Mutating a nanobody against the murein hydrolase activator NlpD

The nanobody covered a mixed surface on NlpD from Paraburkholderia: a patch of aliphatic and aromatic side chains, contributed largely by strands and bordered by charged residues and loops. All structures and binding outcomes described here came from computation, and none was measured.

The target sequence was: MLAWPLRGPVLKRFVPGKTNGIVIGGQAGEPVRAAAAGRVVYAGTGIPAYGPLVIIKHNDSLITAYGQNGKLLVQEGEAVTQGQPVGEVGQDSNGIASIQFEVRQDGRPADPLAWLPR

The starting nanobody was: QVQLVESGGGSVQAGGSLRLSCAASGSISNINLMGWFRQAPGKEREGVAALNTRDGSTYYANSVKGRFTVSLDNAKNTVYLQMNSLKPEDTALYYCAATEIDSKLPLNKDIYFYWGQGTQVTVSA

Here is the predicted structure of the unmutated complex.
Amino acid sequence: MLAWPLRGPVLKRFVPGKTNGIVIGGQAGEPVRAAAAGRVVYAGTGIPAYGPLVIIKHNDSLITAYGQNGKLLVQEGEAVTQGQPVGEVGQDSNGIASIQFEVRQDGRPADPLAWLPR
Amino acid sequence: QVQLVESGGGSVQAGGSLRLSCAASGSISNINLMGWFRQAPGKEREGVAALNTRDGSTYYANSVKGRFTVSLDNAKNTVYLQMNSLKPEDTALYYCAATEIDSKLPLNKDIYFYWGQGTQVTVSA
């Protein structure tokens, strides 16, 4: 079961074939938290469209990705617990404080709202 | 934004050869790694071979070294997997994958964000 990585308004929704996850609004510097326990498989800036990015592997088929961070708080290889801070909310190119959140099952984007509690 | 389409799968007898193709299209200018993964029924998807698109370096799982060759045709944006000396253990659904991530673990499926739909390879004894 996944927990919200950030509590805030959903600014953009998952649309199959068009978007890969959701965008959650927040305030710059606010903690972004691991949605579940796992191991960090990537922490860096190697995907320009995602900005500073954390990817966490939770099991053989499930990862979560946390993009548009202003600061990363974990590194590749690190084990994390559910709710552990892994980043801080950054700003998009328009100055909007938000985070990109994706759930990928078997490599394919899935609707994060189906995995997150009400 | 990146589309990958595999082709070339089929059935062969042990000892035979197949060549898989993966045509890439869309926003491919930032792709740093392309690779081949496979999944047999009831097993986890595993890395088979990968290629760094910047310097041409190739990477292989130990189970396929010396038998499989990954290559890239930049003009066609197509990556190939030449599979020789096939064994029944090579039977699987083969996926092409790509990533913009510059990783030292090119056979790690968790860093790949773009995936094809797969092509079946069946090797009979």
């Amino acid at each position: 079961m996944l927990a919200w990585p950030l509590r805030g308004p959903v600014l953009k929704r998952f649309v199959p074939g068009k978007t890969n996850g959701i965008v959650i609004g927040g305030q710059a510097g606010e903690p972004v938290r691991a949605a579940a326990a796992g191991r960090v498989v990537y922490a860096g800036t190697g995907i320009p469209a995602y900005g500073p990015l954390v990817i966490i592997k939770h099991n053989d088929s499930l990862i979560t990705a946390y993009g548009q961070n202003g600061k990363l708080l974990v590194q590749e290889g690190e084990a994390v617990t559910q709710g552990q801070p892994v980043g801080e909310v950054g700003q998009d190119s328009n100055g909007i404080a938000s985070i990109q959140f994706e759930v990928r099952q078997d490599g394919r984007p899935a609707d994060p709202l189906a995995w997150l509690p009400r | 934004q990146v589309q990958l389409v595999e082709s070339g799968g089929g059935s062969v007898q042990a000892g035979g050869s197949l060549r898989l193709s993966c045509a890439a299209s869309g926003s491919i200018s930032n792709i740093n790694l392309m690779g081949w993964f496979r999944q047999a029924p009831g097993k986890e998807r595993e890395g088979v071979a990968a290629l760094n698109t910047r310097d041409g370096s190739t990477y292989y799982a130990n189970s396929v070294k010396g038998r499989f060759t990954v290559s890239l045709d930049n003009a066609k944006n197509t990556v190939y997997l030449q599979m020789n000396s096939l064994k029944p253990e090579d039977t699987a659904l083969y996926y092409c994958a790509a990533t913009e991530i510059d990783s030292k673990l090119p056979l790690n499926k968790d860093i790949y964000f773009y995936w094809g739909q797969g092509t079946q390879v069946t090797v009979s004894a």

Residues are numbered sequentially along each chain, without an antibody numbering scheme. CDR3 made most of the starting contacts. Framework residues added to them, with E44 lying against the target's D60, R45 hydrogen bonding to its D106 backbone, W115 resting on its G107, and G116 forming a backbone hydrogen bond with its R108. Every mutation was made in the binder, and each round was compared with the working design, the best found up to then.

The first round was D110->Q/I111->N, in CDR3. D110 formed a salt bridge with the target's K57 and lay against its V41 and I63, while I111 only grazed V41. With this pair, the binder was expected to bind far less tightly. No reliable pose emerged. Removing the charge opposite K57 was a plausible cause, but the loss of hydrophobic I111 could also have mattered. The starting sequence remained the working design.

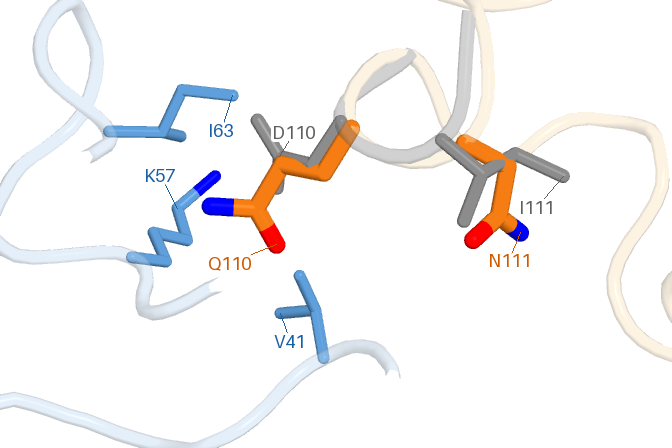
D110->Q/I111->N laid onto the starting pose near target V41, K57 and I63, with old side chains gray, new ones orange and target residues blue. Dashes in these pictures mark polar contacts in a single prediction; the text counts only contacts that most of the models share.

Next came F113->Y. This CDR3 phenylalanine sat among the target's I47, Y50, I55 and R104, and its backbone hydrogen bonded to R104. Predicted binding under F113->Y was impaired. Tyrosine kept the same contacts, so the cost probably lay in bringing a hydroxyl into a largely nonpolar pocket. Phenylalanine stayed.

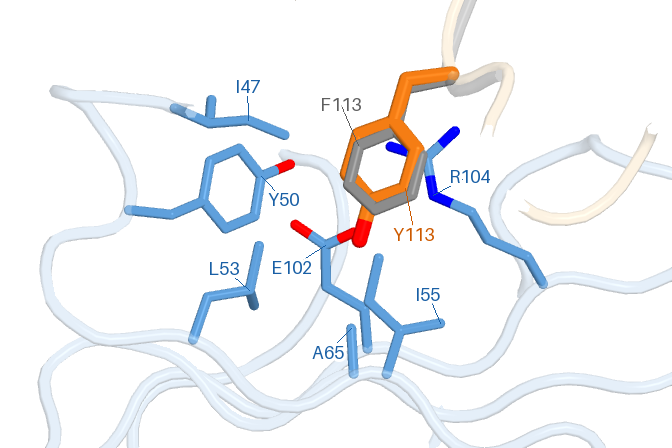
F113->Y with target residues including I47, Y50, I55 and R104.

F113->D replaced the same pocket-filling ring with a short acid. Under this variant, interaction with the target was predicted to be strongly disfavoured. The model found no dependable pose. Aspartate would presumably have left the pocket underfilled and put a charge among hydrophobic groups, and it was discarded.

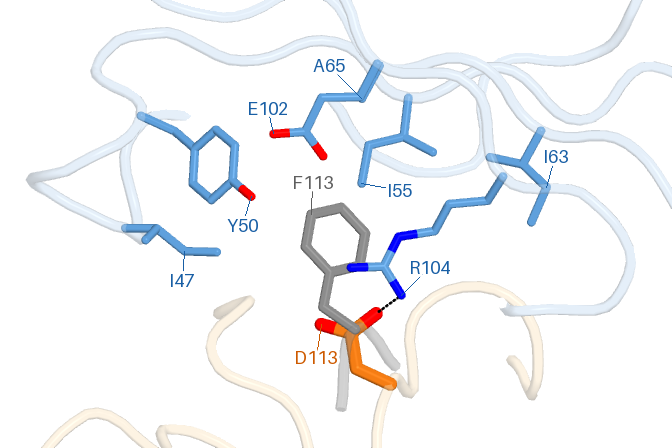
F113->D with target residues including I47, Y50, I55 and R104.

L105->K changed a CDR3 leucine that just brushed the target's E76. With lysine there, the binder was expected to bind more tightly. The new side chain also only brushed E76, and the binder's E100 and F113 lost their packing against target I47. The contacts did not explain the gain, although a positive charge near E76 may have offered some longer-range attraction. K105 entered the working design.

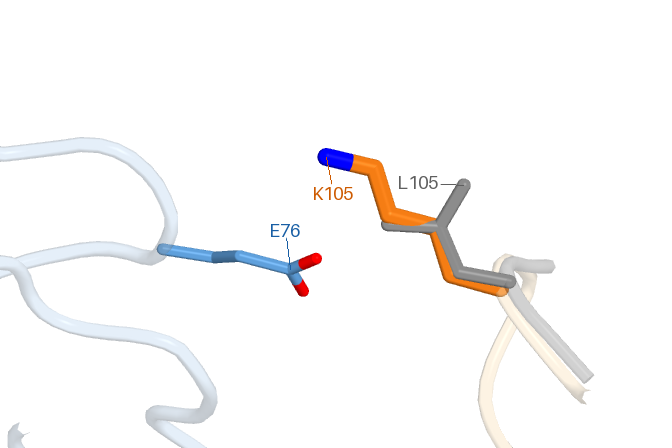
L105->K beside the target's E76.

R54->K altered a CDR2 residue with no stable contact to the target. Computed binding under this mutation was essentially preserved. Lysine made no lasting contact either, as suited a conservative swap away from the interface. A salt bridge appeared between the binder's E44 and target K57 without a clear benefit, and R54 was retained.

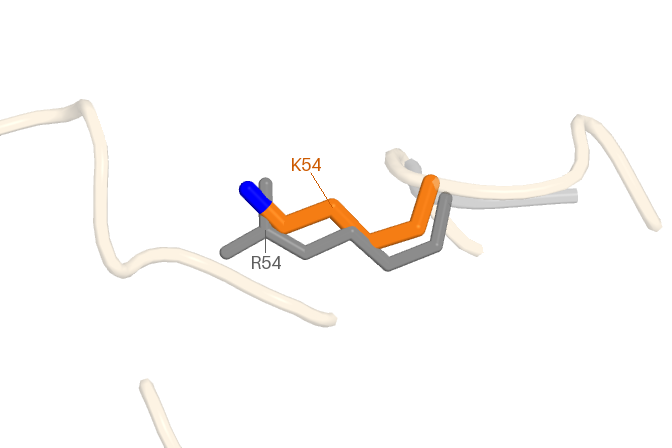
R54->K, with no target residue near enough to draw.

The following round was I111->Q, at the isoleucine that skimmed the target's V41. Under this variant, the modelled interaction was heavily disfavoured. This was despite a new hydrogen bond from glutamine to the V41 backbone and renewed packing of the binder's E100 on target I47. Isoleucine may have been supporting the shape of CDR3, a role that target contacts would not reveal. It was kept.

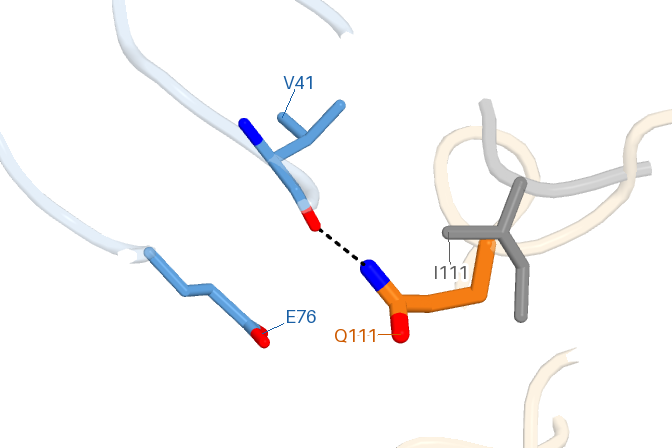
I111->Q near the target's V41 and E76.

S103->H enlarged a CDR3 serine that had no steady hold on the target. With histidine, the binder was expected to bind more tightly. H103 lay against the target's E76 and hydrogen bonded to it, and the binder's E100 regained its contact with target I47. The larger polar side chain apparently reached a partner that serine could not. H103 joined K105 in the working design.

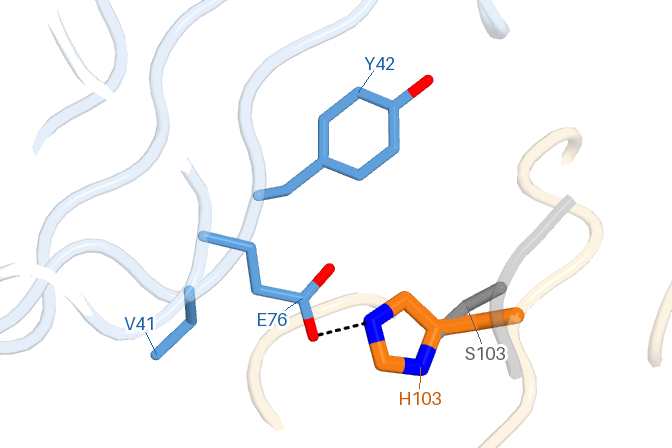
S103->H with the target's V41, Y42 and E76.

I101->V/F113->T shrank two CDR3 side chains. I101 rested on the target's Y42 and I47, and F113 occupied the neighbouring pocket. Predicted binding under the pair was severely impaired, and no trustworthy pose was obtained. Both mutations removed hydrophobic bulk from the same patch, which probably undermined the packing, though their shares could not be separated. Neither was kept.

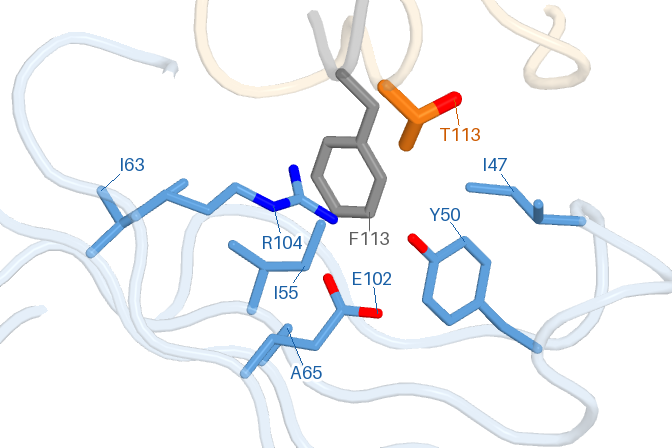
F113->T, from the I101->V/F113->T pair, with target residues including I47, Y50, I55 and R104.

H103->I/I111->L changed the histidine bonded to the target's E76 and the isoleucine at the edge of its V41. Under this variant, interaction was predicted to be much less favourable. I103 made no stable contact, while L111 settled more fully against V41. Losing the E76 hydrogen bond likely contributed, and leucine's different branching may also have disturbed the loop. The working design was unchanged.

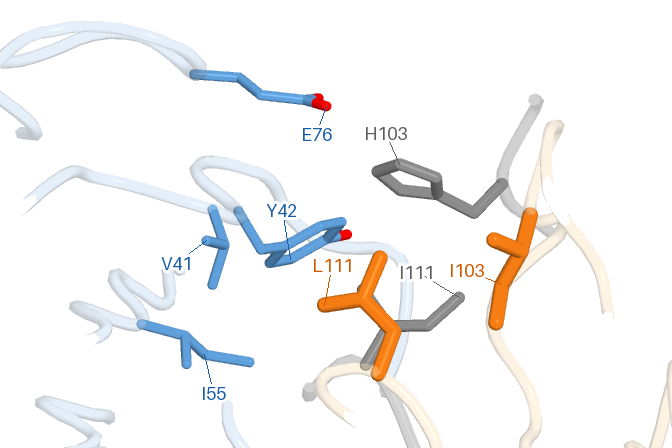
H103->I/I111->L near the target's V41, Y42, I55 and E76.

I101->T/F113->L addressed the isoleucine on target Y42 and I47 together with the phenylalanine in the pocket. With these mutations, the binder was expected to bind much less tightly. T101 kept I47 but lost Y42. L113 touched I47, Y50 and R104 and preserved the backbone hydrogen bond, but did not reach I55. The smaller side chains seemed to cover the hydrophobic patch incompletely, and the pair was dropped.

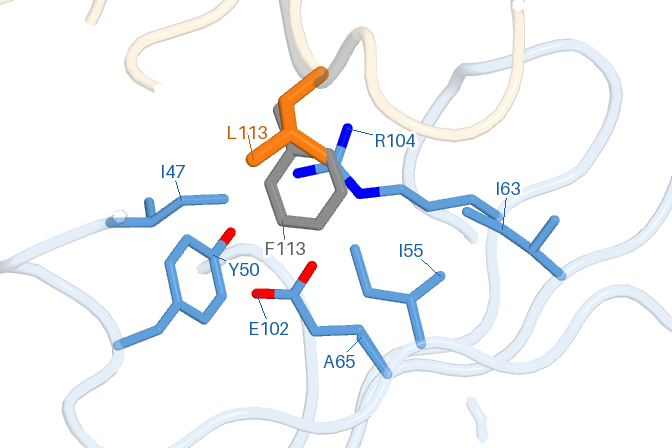
F113->L, from the I101->T/F113->L pair, with target residues including I47, Y50, I55 and R104.

I28->T changed a CDR1 residue that made no persistent target contact. Modelled binding was about the same under this mutation. Threonine also stayed clear of the target, which probably explained why added polarity mattered so little here. I28 remained.

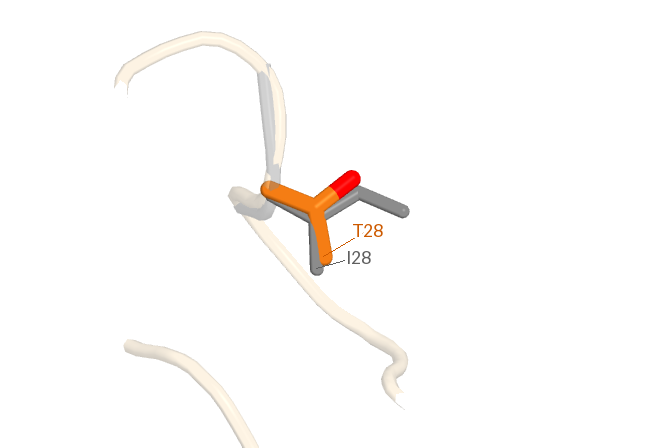
I28->T, with no target residue within drawing range.

Then came I101->L/K109->Y. I101 lay on the target's Y42 and I47, while K109, also in CDR3, hydrogen bonded to the backbone of target D60 and sat near the like-charged K57. Under this variant, the computed interaction was strongly disfavoured. L101 kept both partners and added target G46, and Y109 retained the D60 bond without the like-charge pairing. Framework contacts shifted too: R45 packed on target D106 and approached the positive R108, and W115 hydrogen bonded to the target's G107 backbone. These changes did not clearly account for the loss, and neither mutation was carried forward.

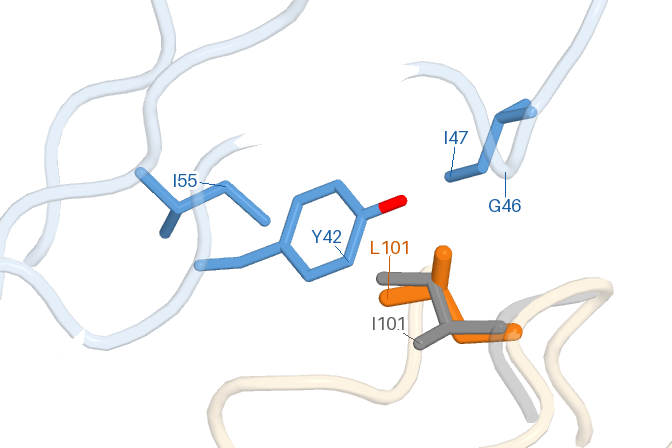
I101->L, from the I101->L/K109->Y pair, with the target's Y42, G46, I47 and I55.

N108->I/D110->E paired two CDR3 mutations. N108 had no stable target contact, and D110 lay against the target's K57 and I63, forming a salt bridge with K57. With the pair, the binder was expected to bind more tightly. E110 kept those contacts, and I108 lightly touched target V41. The longer acid may have reached K57 more comfortably, or isoleucine may have added a little hydrophobic cover, but neither was tested alone. Both entered the working design.

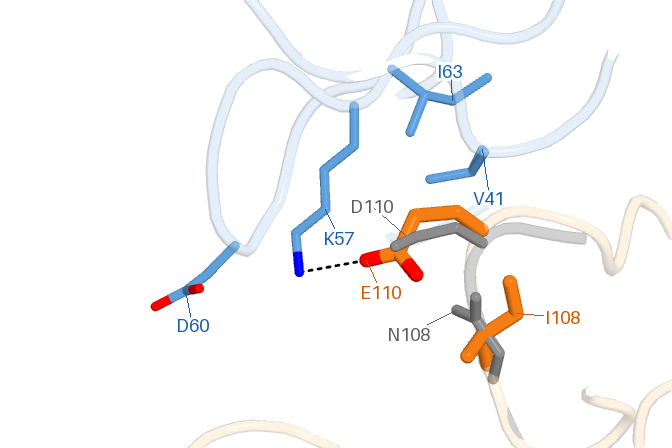
N108->I/D110->E with the target's V41, K57, D60 and I63.

K109->L replaced the lysine that bonded to the target's D60 backbone and lay close to its K57. Predicted binding under this mutation was greatly impaired. Leucine held no steady contact, although the binder's F113 picked up packing on target L53. The lost hydrogen bond may have mattered, but the earlier tyrosine variant had kept it and also fared badly, albeit with a second mutation. Lysine's charge, perhaps drawn toward the acidic D60, could have contributed as well. K109 stayed.

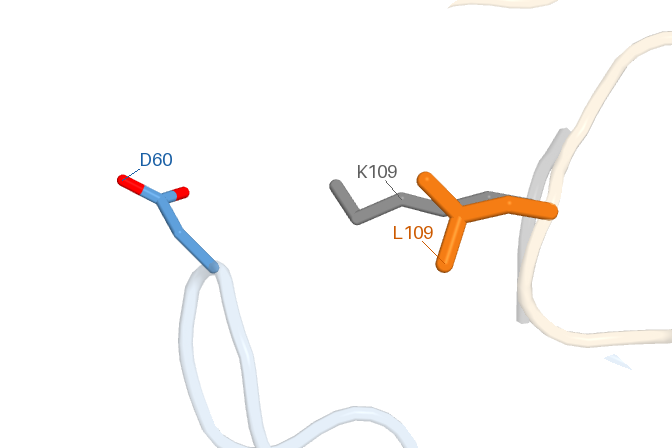
K109->L beside the target's D60.

D55->S removed a charge from a CDR2 position with no lasting target contact. Under this variant, the modelled interaction was largely unaffected. Serine also made no steady contact, consistent with this loop lying outside the interface. D55 was left in place.

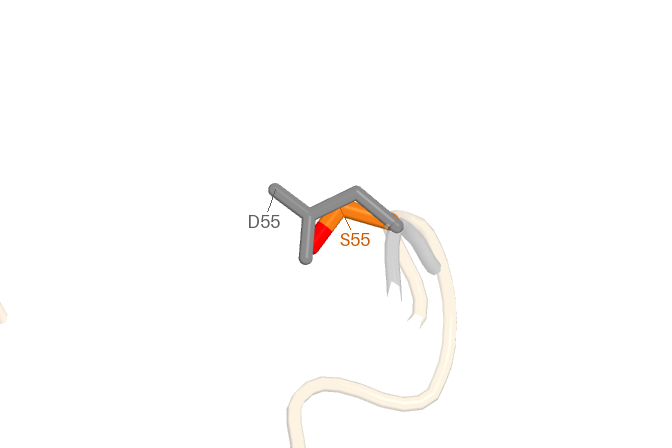
D55->S, with no target residue close enough to show.

H103->Y changed the histidine that by then hydrogen bonded to the target's V41 backbone as well as bonding to and lying against E76. With tyrosine, the binder was expected to bind less tightly. Y103 kept all these contacts and added packing on target Y42, so the contacts gave no obvious reason for the decline. Its larger ring may have fitted the space less easily. Histidine was retained.

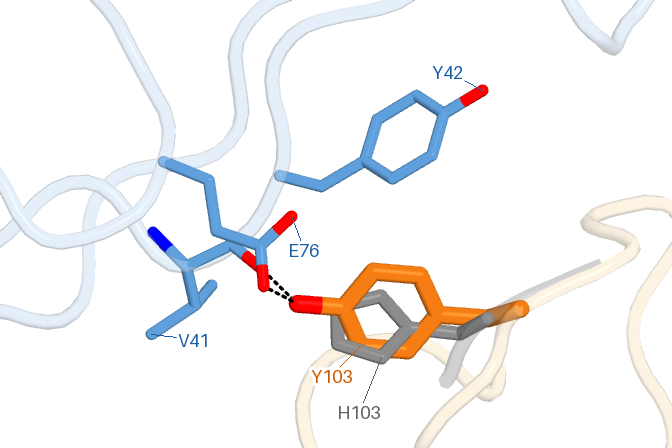
H103->Y with the target's V41, Y42 and E76.

I108->Y/F113->Y placed tyrosines where I108 grazed the target's V41 and F113 nestled against its Y50, I55 and R104. Computed binding under the pair was sharply impaired. Y108 had no stable contact, while Y113 kept the pocket contacts and added target I47. F113->Y alone had been unfavourable in the starting design, so it probably contributed again, and the larger drop suggested a further cost at 108. Both were set aside.

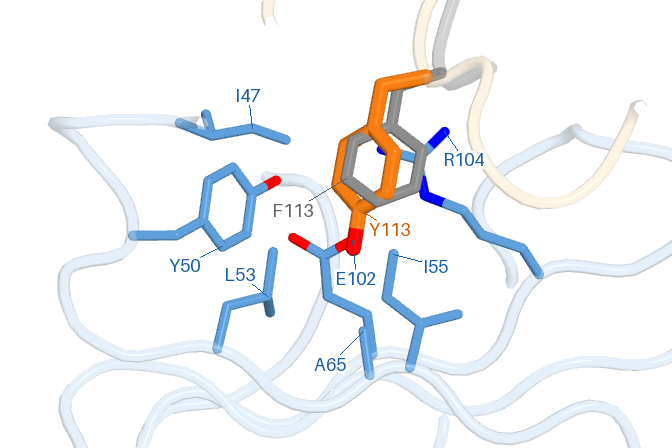
F113->Y, from the I108->Y/F113->Y pair, with target residues including I47, Y50, I55 and R104.

E110->R reversed the charge of the glutamate that was salt bridged to the target's K57 and lay against its I63. Under this variant, interaction was predicted to be strongly disfavoured. No convincing pose was found. Arginine most likely turned attraction to K57 into repulsion, in keeping with the poor result when glutamine occupied this position in the first round. E110 stayed.

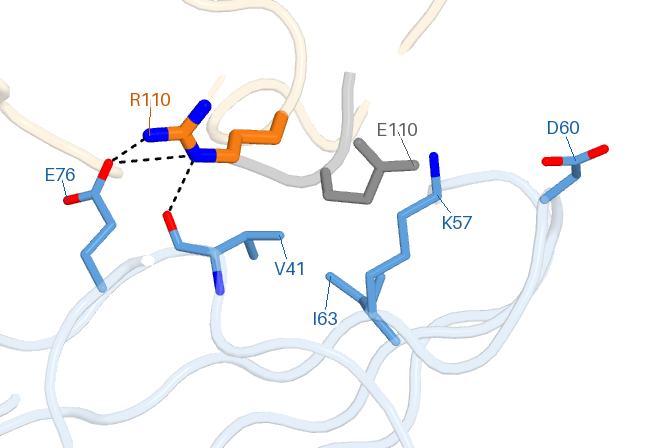
E110->R with target residues including K57, D60 and I63.

The best design overall carried S103->H/L105->K/N108->I/D110->E, all in CDR3. It had a confidently modelled interface and was predicted to bind far better than the start.

The final sequence was: QVQLVESGGGSVQAGGSLRLSCAASGSISNINLMGWFRQAPGKEREGVAALNTRDGSTYYANSVKGRFTVSLDNAKNTVYLQMNSLKPEDTALYYCAATEIDHKKPLIKEIYFYWGQGTQVTVSA

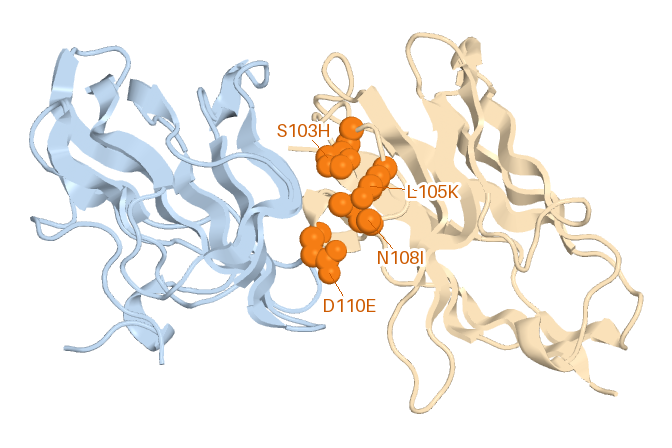
The final complex, with the target pale blue, the binder pale orange and the side chains that differ from the start as orange spheres.

For this target, the predictions favoured a hydrophobic CDR3 core with polar anchors around it. The core was phenylalanine at binder position 113, against the target's Y50, I55 and R104, and isoleucine at 101, on its Y42 and I47, though 101 was only varied alongside other mutations. The preferred anchors were an acid at 110 facing target K57, lysine at 109 by the target's D60 backbone, and histidine at 103 bonding to its E76 and V41 backbone. Lysine at 105 and isoleucine at 111 were also favoured despite their slight contacts, and isoleucine at 108 was favoured in combination with E110. Framework contacts with the target's D106 to R108 loop persisted, while the CDR1 and CDR2 mutations made little difference.

The predictions argued against smaller or more polar residues at 113, a positive charge or loss of the acid at 110, glutamine at 111, leucine at 109, and tyrosine in place of H103. Added contacts alone were a poor guide, since several variants gained them and were still expected to bind less tightly.